A patch of hydrophobic side chains with charged residues around it poses a chemical problem: how does a partner cover the greasy surface while accommodating neighbors that prefer water? Such a site lies on our target, an AP2 domain-containing protein from an unclassified Sarcina, and the partner is a 92-residue minibinder.

The target sequence: MTAKELQKYFKDHLVPSRLYNMKGGHHKNRICLGWDKNRQEWEVYYSEGKAKIGLMQFDNESEACQRMKEEVSTVMELIYGLKIVS

The starting binder: DRAAIFEKLKPAFYKLRDARRNKKGKGKESDSSRKVRLFFIALSALLEDPDGFFKHLDKFIENAEGLLDELLKEADPEEAKYIRAIREALFN

The predicted pose of the binder on its target:
């Protein structure tokens, strides 16, 4: 699974765009997918100010995207009671 | 009164978040810690959308009770104070 496919998945399931960010960084309270150039690793985290909460690191895009999907899906279930299953 | 719930919930939540943010993490995240972190993310999203908050409060309360109990099992005294305040705002 690629980041482009994951973004399409979120759009197709009507996930609010302000819940996620596919471009990394430290902005807005969003669940983020990012790339660390220095470590050559994918990152999944929640951005809170300058902090990366629950930072997880992956060697490949597919594992990072799968984890990002699970994180967002669980939050959607908690907020709306909707299961977004893989 | 749902407006009263929101007024009580917001300050207790932010104090709990700050108390937990200052803790040092150890090793890999447990399933319990993951559930707690995702609960905070969900609550933050609800508090940022007041109109959405009132529409989804009952469903969020249904999902929250077990997570608050898990939080209390591992909470230090400061966290426990804020967790109890959140529980009272949501259920009393």
């Amino acid at each position: 699974m690629t980041a482009k496919e994951l973004q399409k998945y979120f759009k197709d399931h009507l996930v609010p765009s302000r819940l996620y960010n596919m471009k990394g960084g430290h902005h807005k309270n969003r669940i983020c997918l990012g790339w660390d150039k220095n470590r050559q690793e994918w990152e999944v985290y929640y951005s809170e100010g300058k902090a990366k909460i629950g930072l997880m690191q992956f060697d490949n895009e597919s594992e990072a995207c799968q984890r990002m999907k699970e994180e967002v899906s669980t939050v959607m279930e908690l907020i709306y009671g909707l299961k977004i299953v893989s | 009164d749902r407006a009263a719930i929101f007024e009580k919930l917001k300050p207790a939540f932010y104090k709990l978040r700050d108390a937990r943010r200052n803790k040092k993490g150890k090793g890999k995240e447990s399933d319990s810690s993951r559930k707690v972190r995702l609960f905070f993310i969900a609550l933050s999203a609800l508090l940022e959308d007041p109109d959405g908050f009132f529409k989804h409060l009952d469903k969020f309360i249904e999902n929250a009770e077990g997570l608050l109990d898990e939080l209390l099992k591992e909470a230090d005294p400061e966290e426990a104070k804020y967790i109890r305040a959140i529980r009272e705002a949501l259920f009393n």

Every complex here is modeled and every outcome is predicted from those models, so nothing is measured. Each variant is made from the best design so far, called the reference, and compared with it. Edits are always in the binder, whose second helix lies across the site.

Do A42K, S44D and L67M together make a better, worse or equivalent binder?

Result: A far worse binder is predicted. Binder Ala42, on the second helix, rests against target Leu78 and Ile79, while binder Ser44 and Leu67 only graze the site. The variant has no reliable placement. Forcing a long, charged lysine against hydrophobic residues is a plausible cause, though the edits are not separated.

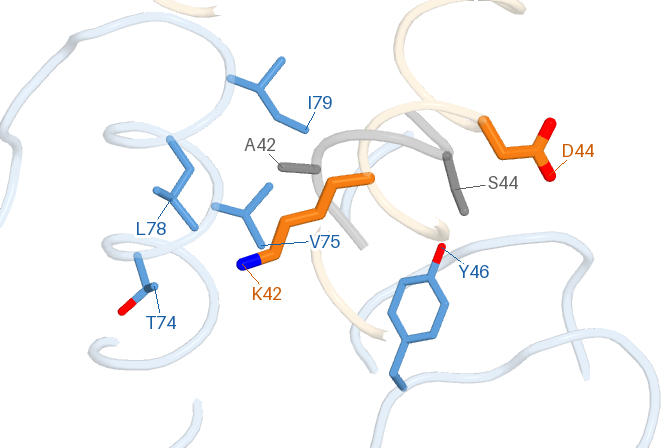
A42K and S44D near target Tyr46, Leu78 and Ile79, with old side chains gray, new ones orange and target residues blue. The close-ups each come from a single predicted structure, whose polar contacts are dashed; a bond that most other predictions lack is treated as absent in the text.

Which direction does affinity move with E29Q, A42N and K59Q?

Result: Sharply downward, in the prediction. Again no dependable complex emerges. In the reference, binder Glu29 skims target Arg67 and binder Lys59 leans on target Gly81. Both variants so far put a larger, polar residue in place of binder Ala42, suggesting that this spot suits something small and nonpolar.

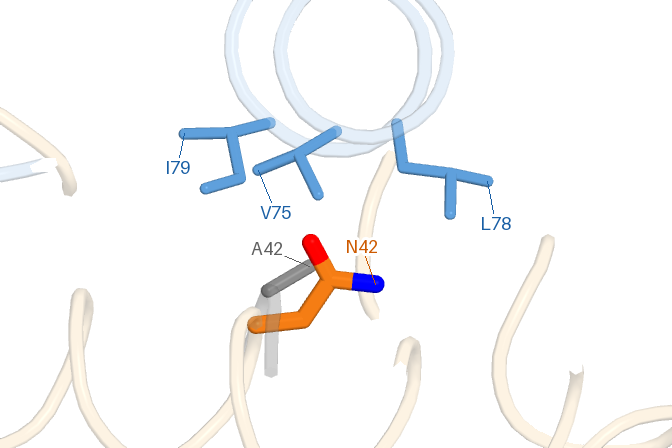
A42N beside target Val75, Leu78 and Ile79.

Should the combination of A45F, E48D and H56D be considered a gain-of-binding variant?

Result: Yes, it is predicted to gain binding, and it becomes the reference. Binder Ala45 hardly reaches target Ile79, whereas Phe45 nestles among target Leu19, Asn29, Arg30, Ile31, Tyr46, Val75 and Ile79, with a backbone hydrogen bond to Arg18. Binder Asp48 gives up glutamate's contact with target Asn29, and binder Asp56 touches target Ile79 as well as Tyr80. Filling hydrophobic space with a ring is the likeliest explanation, but all three edits are carried forward together.

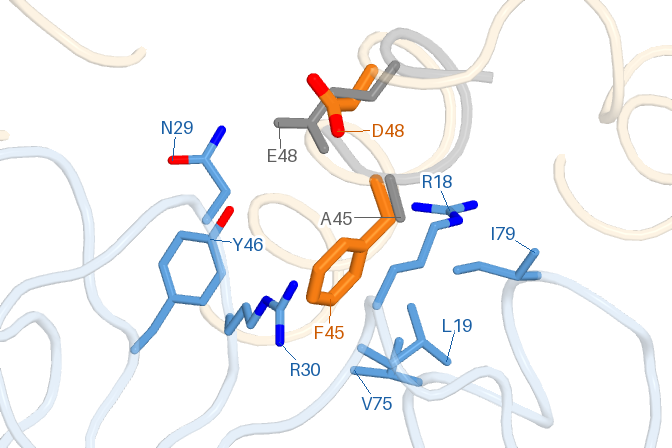
A45F and E48D with target Arg18, Leu19, Asn29, Tyr46 and Ile79.

Would D1S and S33Q disrupt binding?

Result: No, they enhance predicted binding, and both enter the reference. Neither the binder's first residue nor its position 33, on the second helix, holds a lasting target contact before or after. Binder Phe45 gains packing against target Arg18, but the contacts offer no clear explanation.

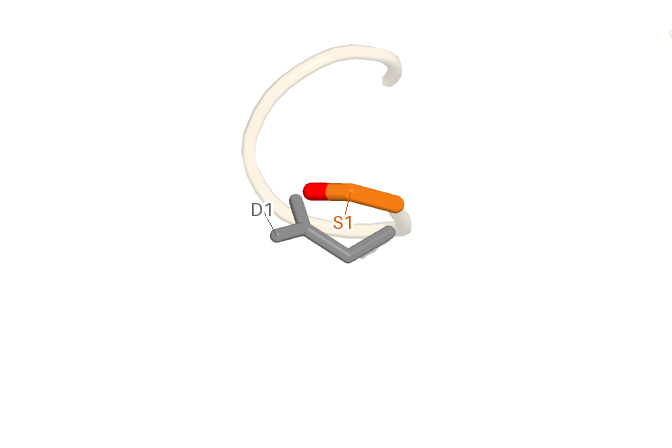
D1S, with no target residue near enough to be drawn.

Is binding preserved, improved or reduced following R21K, R34V, L38E and S44I?

Result: Reduced, according to the model. Binder Lys21 lacks arginine's salt bridge to target Glu48, and binder Val34 forfeits the salt bridge to target Glu71 and hydrogen bonds to Glu70 and Thr74. Replacing binder Leu38 with glutamate brings a negative charge beside target Glu71. These costs apparently outweigh the new packing of binder Ile44 against target Asn29 and Tyr46.

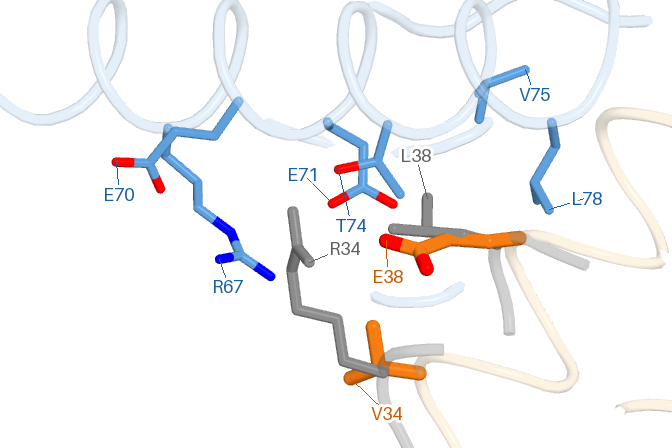
L38E and R34V near target Arg67, Glu71, Thr74 and Val75.

Are I41A, S44Q and P50E likely to improve, impair or maintain binding?

Result: They are predicted to improve it, and this variant becomes the reference. Binder Ile41 touches target Ile31, Tyr46 and Val75, while alanine keeps only Tyr46. Binder Gln44 now lies against target Asn29, and binder position 50 stays out of contact. Meanwhile binder Leu38, Phe45 and Phe54 pick up target Val75, Pro16 and Ile79, respectively. Perhaps a smaller residue at 41 lets its neighbors settle more snugly.

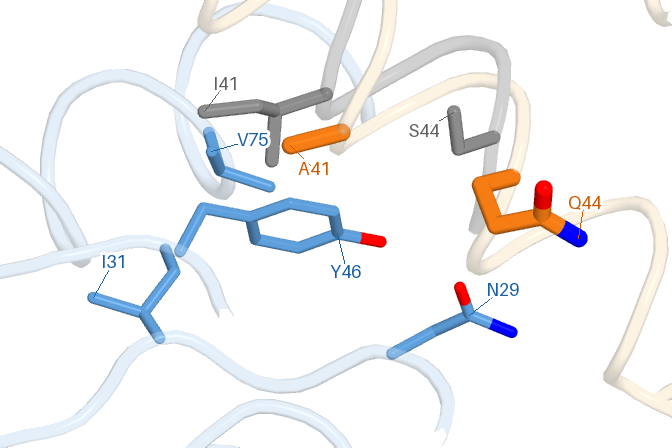
I41A and S44Q with target Asn29, Ile31, Tyr46 and Val75.

How does a binder with R37K, K59L, F60S and L67F compare: better, worse or equivalent?

Result: Much worse, by prediction. The binder shifts on the target, although its Lys37 keeps the salt bridge to target Glu71. On the third helix, Leu59 loses target Tyr80 and Gly81, Ser60 loses target Ile79, and Phe67 finds no steady partner. Binder Asn63 also loses its hydrogen bonds to the target backbone, so this helix seems to have come unseated.

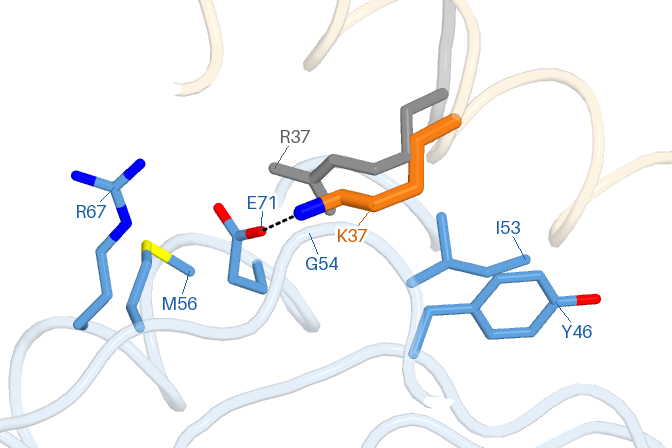
R37K among target Tyr46, Ile53, Arg67 and Glu71.

Which way does affinity move with R37G and L38Y?

Result: Predicted affinity falls steeply. In the reference, binder Arg37 pairs with target Glu71, and binder Leu38 fits against target Glu71, Thr74 and Val75. The variant cannot be placed with confidence. Glycine removes the charge and tends to loosen helices, and tyrosine may be too bulky, so either could be responsible.

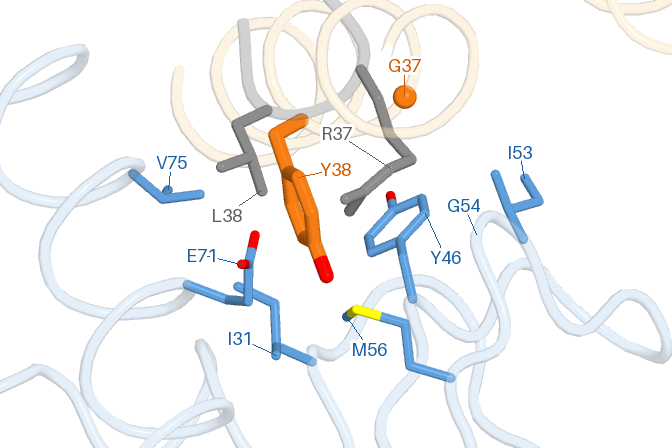
L38Y and R37G near target Tyr46, Ile53, Glu71 and Val75.

Do A41L, F45I and D48N amount to a gain-of-binding variant?

Result: No, a large loss is predicted. Binder Leu41 reaches target Ile31 and Val75 again, but binder Ile45 touches only target Leu19 and Tyr46, abandoning the ring's contacts with Pro16, Arg18 and Ile79. Binder Asp48 hydrogen-bonds to target Asn29 in the present reference, whereas asparagine merely rests there. Extra bulk at 41 appears to be no substitute for a ring at 45.

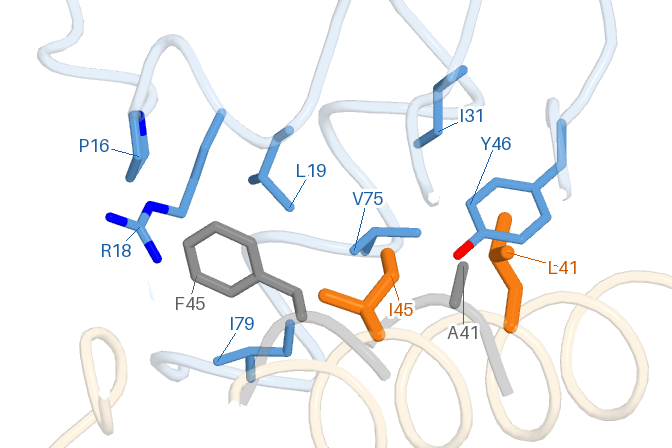
F45I and A41L with target Pro16, Leu19, Ile31, Tyr46 and Ile79.

Would R21F, A41L and E50K disrupt binding?

Result: Yes, modeled binding is severely disrupted. On the binder's first helix, Phe21 trades a salt bridge with target Glu48 for packing against that residue and Ile53. Binder Lys50 makes no steady contact. Binder Leu41 again adds target Ile31 and Val75, while binder Phe45 loses target Pro16 and binder Leu46 loses target Ile79. Leucine may be propping the helix away, although the lost charge pair could matter as much.

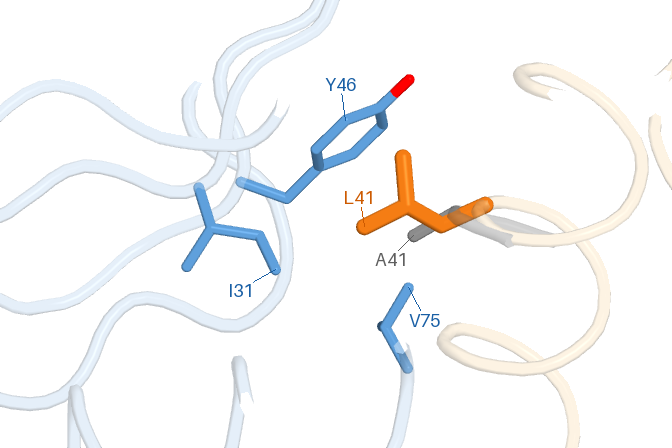
A41L facing target Ile31, Tyr46 and Val75.

After R34E, F54Y and K59R, is binding preserved, improved or reduced?

Result: Predicted binding is reduced. Binder Glu34 forms a salt bridge with target Arg67 but surrenders arginine's links to Glu70, Glu71 and Thr74. In the binder's loop, Tyr54 loses phenylalanine's contacts with target Pro16, Ile79 and Tyr80. Binder Arg59 adds a hydrogen bond to the backbone of target Tyr80, yet the new polar contacts seem insufficient compensation.

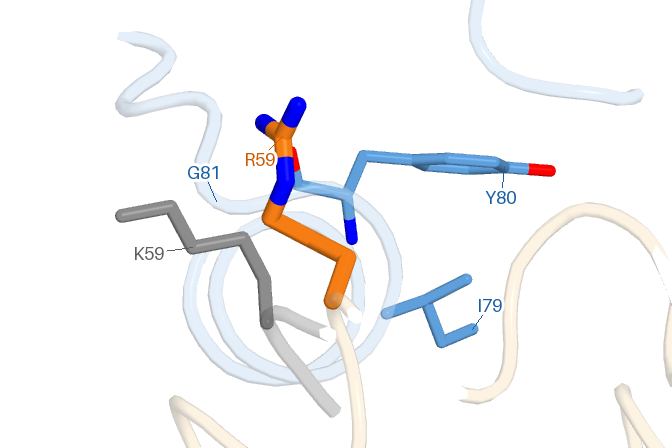
K59R beside target Ile79, Tyr80 and Gly81.

Should we expect L38M and F45W to improve, impair or maintain binding?

Result: They are expected to impair it greatly. Binder Met38 keeps leucine's partners, and binder Trp45 keeps phenylalanine's while adding target Tyr80. The contacts alone therefore do not explain the loss. The larger ring may fit awkwardly, or flexible methionine may cost more to hold still; touching the same residues does not guarantee an equally good fit.

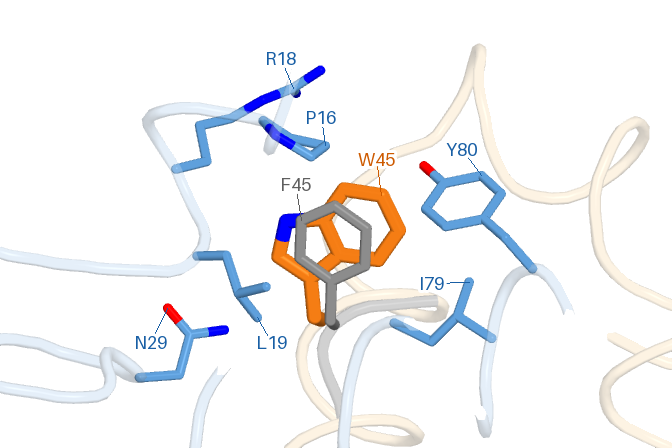
F45W among target Pro16, Arg18, Leu19, Ile79 and Tyr80.

Take E29N, R34Q, F45L and D49N: better binder, worse binder or equivalent?

Result: A much worse binder, as computed. No trustworthy arrangement is found. The edits remove the charges behind salt bridges from binder Glu29, Arg34 and Asp49 to target Arg67, Glu71 and Arg18, respectively, and also take away the ring of binder Phe45. With so much changed, no single edit can be blamed.

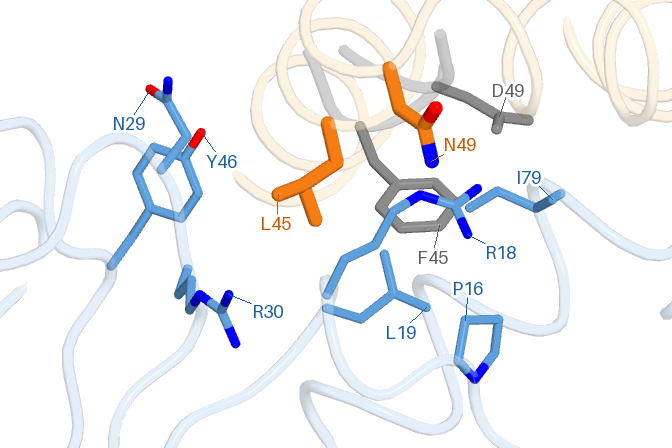
F45L and D49N near target Pro16, Arg18, Leu19 and Ile79.

Where does affinity go with A41K, Q44K and D49L?

Result: Far downward, the model predicts. The binder's placement becomes uncertain, so we reason from the reference. Lysines replace residues lying against target Tyr46 and Asn29, and leucine cannot form aspartate's salt bridge with target Arg18. Crowding a charge into the space of binder Ala41 could be especially costly.

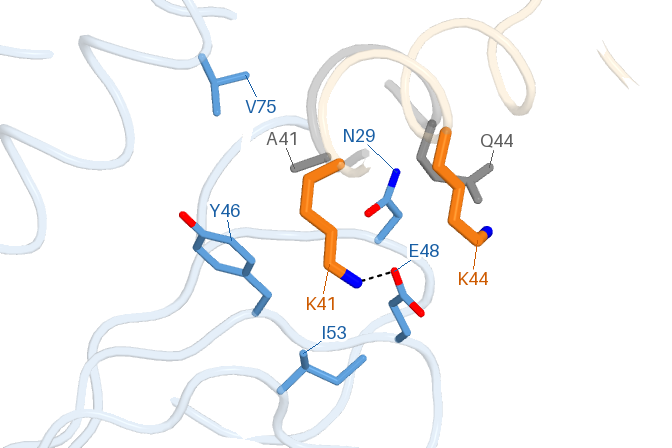
A41K and Q44K with target Asn29, Tyr46, Glu48 and Val75.

Does the variant carrying D48G, F60L and N63Q gain binding?

Result: No, it loses a great deal of predicted binding. Binder Asn63 hydrogen-bonds to the backbone of target Glu77 and Leu78; glutamine, one carbon longer, retains only packing against Leu78. Binder Leu60 meets target Leu78 instead of Ile79, and binder Gly48 loses the hydrogen bond to target Asn29. Backbone groups have little freedom to move, so the amide's reach probably matters.

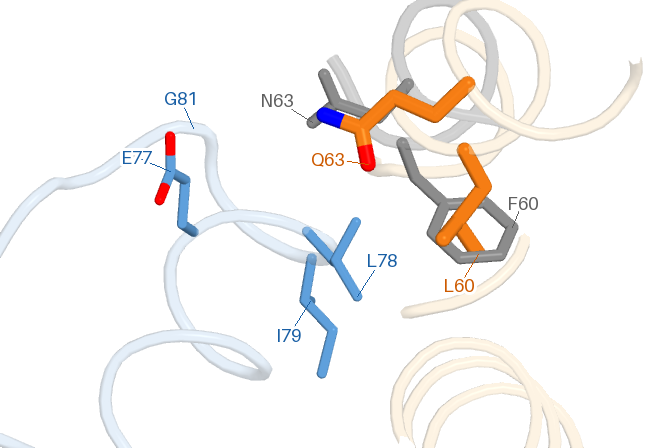
N63Q and F60L beside target Glu77, Leu78, Ile79 and Gly81.

Would K15G, F40Q and F54A disrupt binding?

Result: No, predicted binding looks about the same, and the reference stays. Binder position 15 remains out of contact, and binder Gln40 only brushes target Glu48. Binder Ala54 sheds the ring's contacts with target Pro16, Ile79 and Tyr80, while binder Asp56 and Leu67 gain packing against target Tyr80 and Leu78. This loop ring seems dispensable, perhaps because other residues compensate.

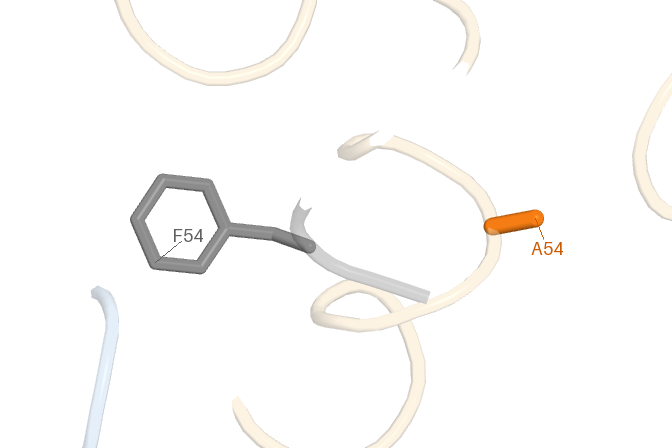
F54A, with the old binder overlaid on the new pose and no target residue close enough to be drawn.

Is binding preserved, improved or reduced with L38F, D48H and F54Y?

Result: Strongly reduced, in the model. Binder Phe38 touches the same residues as leucine, but nearby Arg34 loses its hydrogen bonds to target Glu70 and Thr74, possibly through crowding. Binder His48 exchanges the hydrogen bond to target Asn29 for glancing contacts, and binder Tyr54 again has no steady partner.

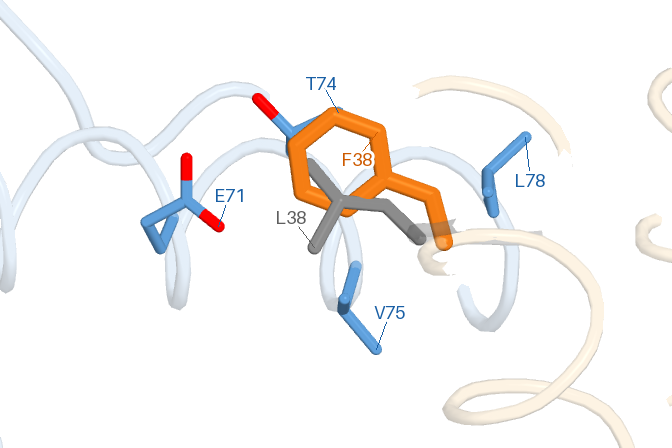
L38F against target Glu71, Thr74, Val75 and Leu78.

What is your estimate for D48E, N63D and E78Q: do they improve, impair or maintain binding?

Result: They are predicted to impair it severely. Binder Glu48 swaps the hydrogen bond to target Asn29 for a salt bridge with Lys28 and a backbone hydrogen bond to Arg18, while binder Phe45 slips off target Pro16. Binder position 78 stays out of contact. Binder Asp63 loses its hold on target Glu77 and Leu78, plausibly because a carboxylate cannot donate hydrogen bonds to backbone carbonyls as an amide can.

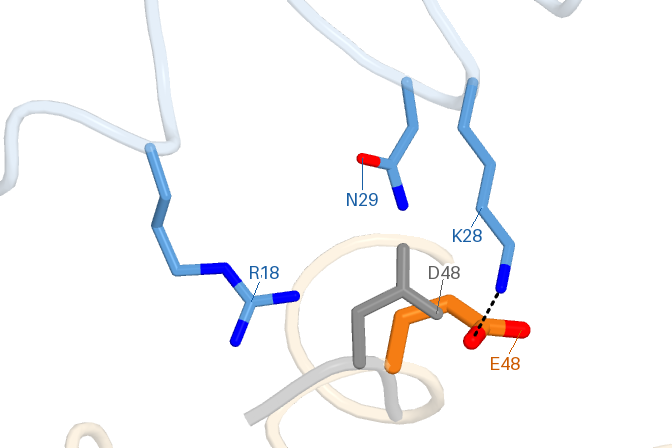
D48E near target Arg18, Lys28 and Asn29.

Do K24H, R34Q, F54A and K55E give a better, worse or equivalent binder?

Result: A better binder is predicted, and it becomes the reference. Binder Gln34 hydrogen-bonds to target Glu71, giving up arginine's wider network but also its like-charge approach to target Arg67. Binder Ala54 touches only target Tyr80, and binder His24 and Glu55 make no steady contact. Elsewhere, binder Arg21 gains target Ile53. Relief of repulsion may help, but R34Q also appears in an earlier, much poorer variant and cannot claim the credit alone.

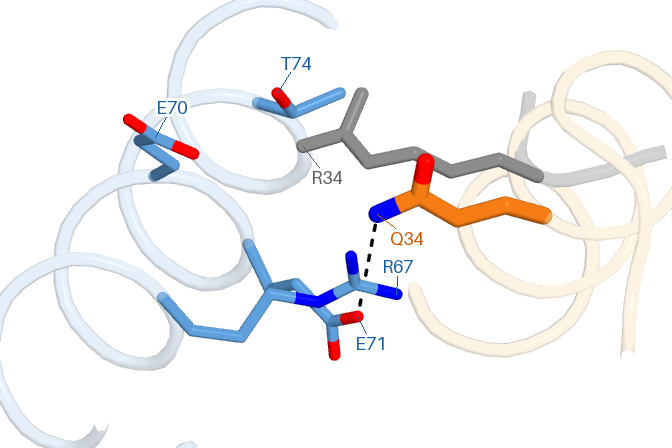
R34Q with target Arg67, Glu70, Glu71 and Thr74.

This last variant is the best overall, with a confidently modeled interface and far better predicted binding than the start. It carries D1S, K24H, S33Q, R34Q, I41A, S44Q, A45F, E48D, P50E, F54A, K55E and H56D.

Its sequence: SRAAIFEKLKPAFYKLRDARRNKHGKGKESDSQQKVRLFFAALQFLLDDEDGFAEDLDKFIENAEGLLDELLKEADPEEAKYIRAIREALFN

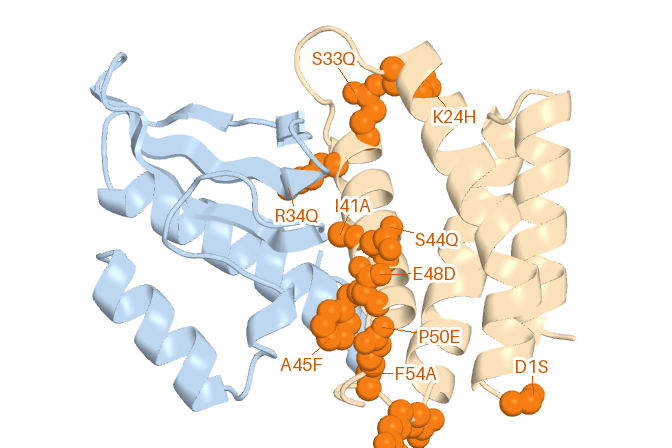
The whole final complex, with the target pale blue, the binder pale orange and side chains that differ from the start as orange spheres.

What, then, does this target want? Because edits arrive in groups, each preference is an inference. The predictions favor a closely fitted nonpolar face on the binder's second helix: phenylalanine at 45 against target Pro16, Arg18, Leu19 and Ile79, leucine at 38 against target Glu71, Thr74 and Val75, and alanines at 41 and 42 facing target Tyr46, Leu78 and Ile79.

Around that face, they favor polar partners of suitable charge and length. Binder Arg17 and Arg21 pair with target Glu48, binder Arg37 and Gln34 engage target Glu71, and binder Gln44 and Asp48 meet target Asn29. On the binder's third helix, Asn63 holds the backbone of target Glu77 and Leu78, while Lys59 lies against target Tyr80 and Gly81. Binder position 54 needs no ring.

The predictions disfavor variants that put long or polar residues at binder positions 41 and 42, rings or negative charge at 38, a larger ring or an aliphatic side chain at 45, or a longer or acidic residue at 63, even when such a variant gains new contacts along the way.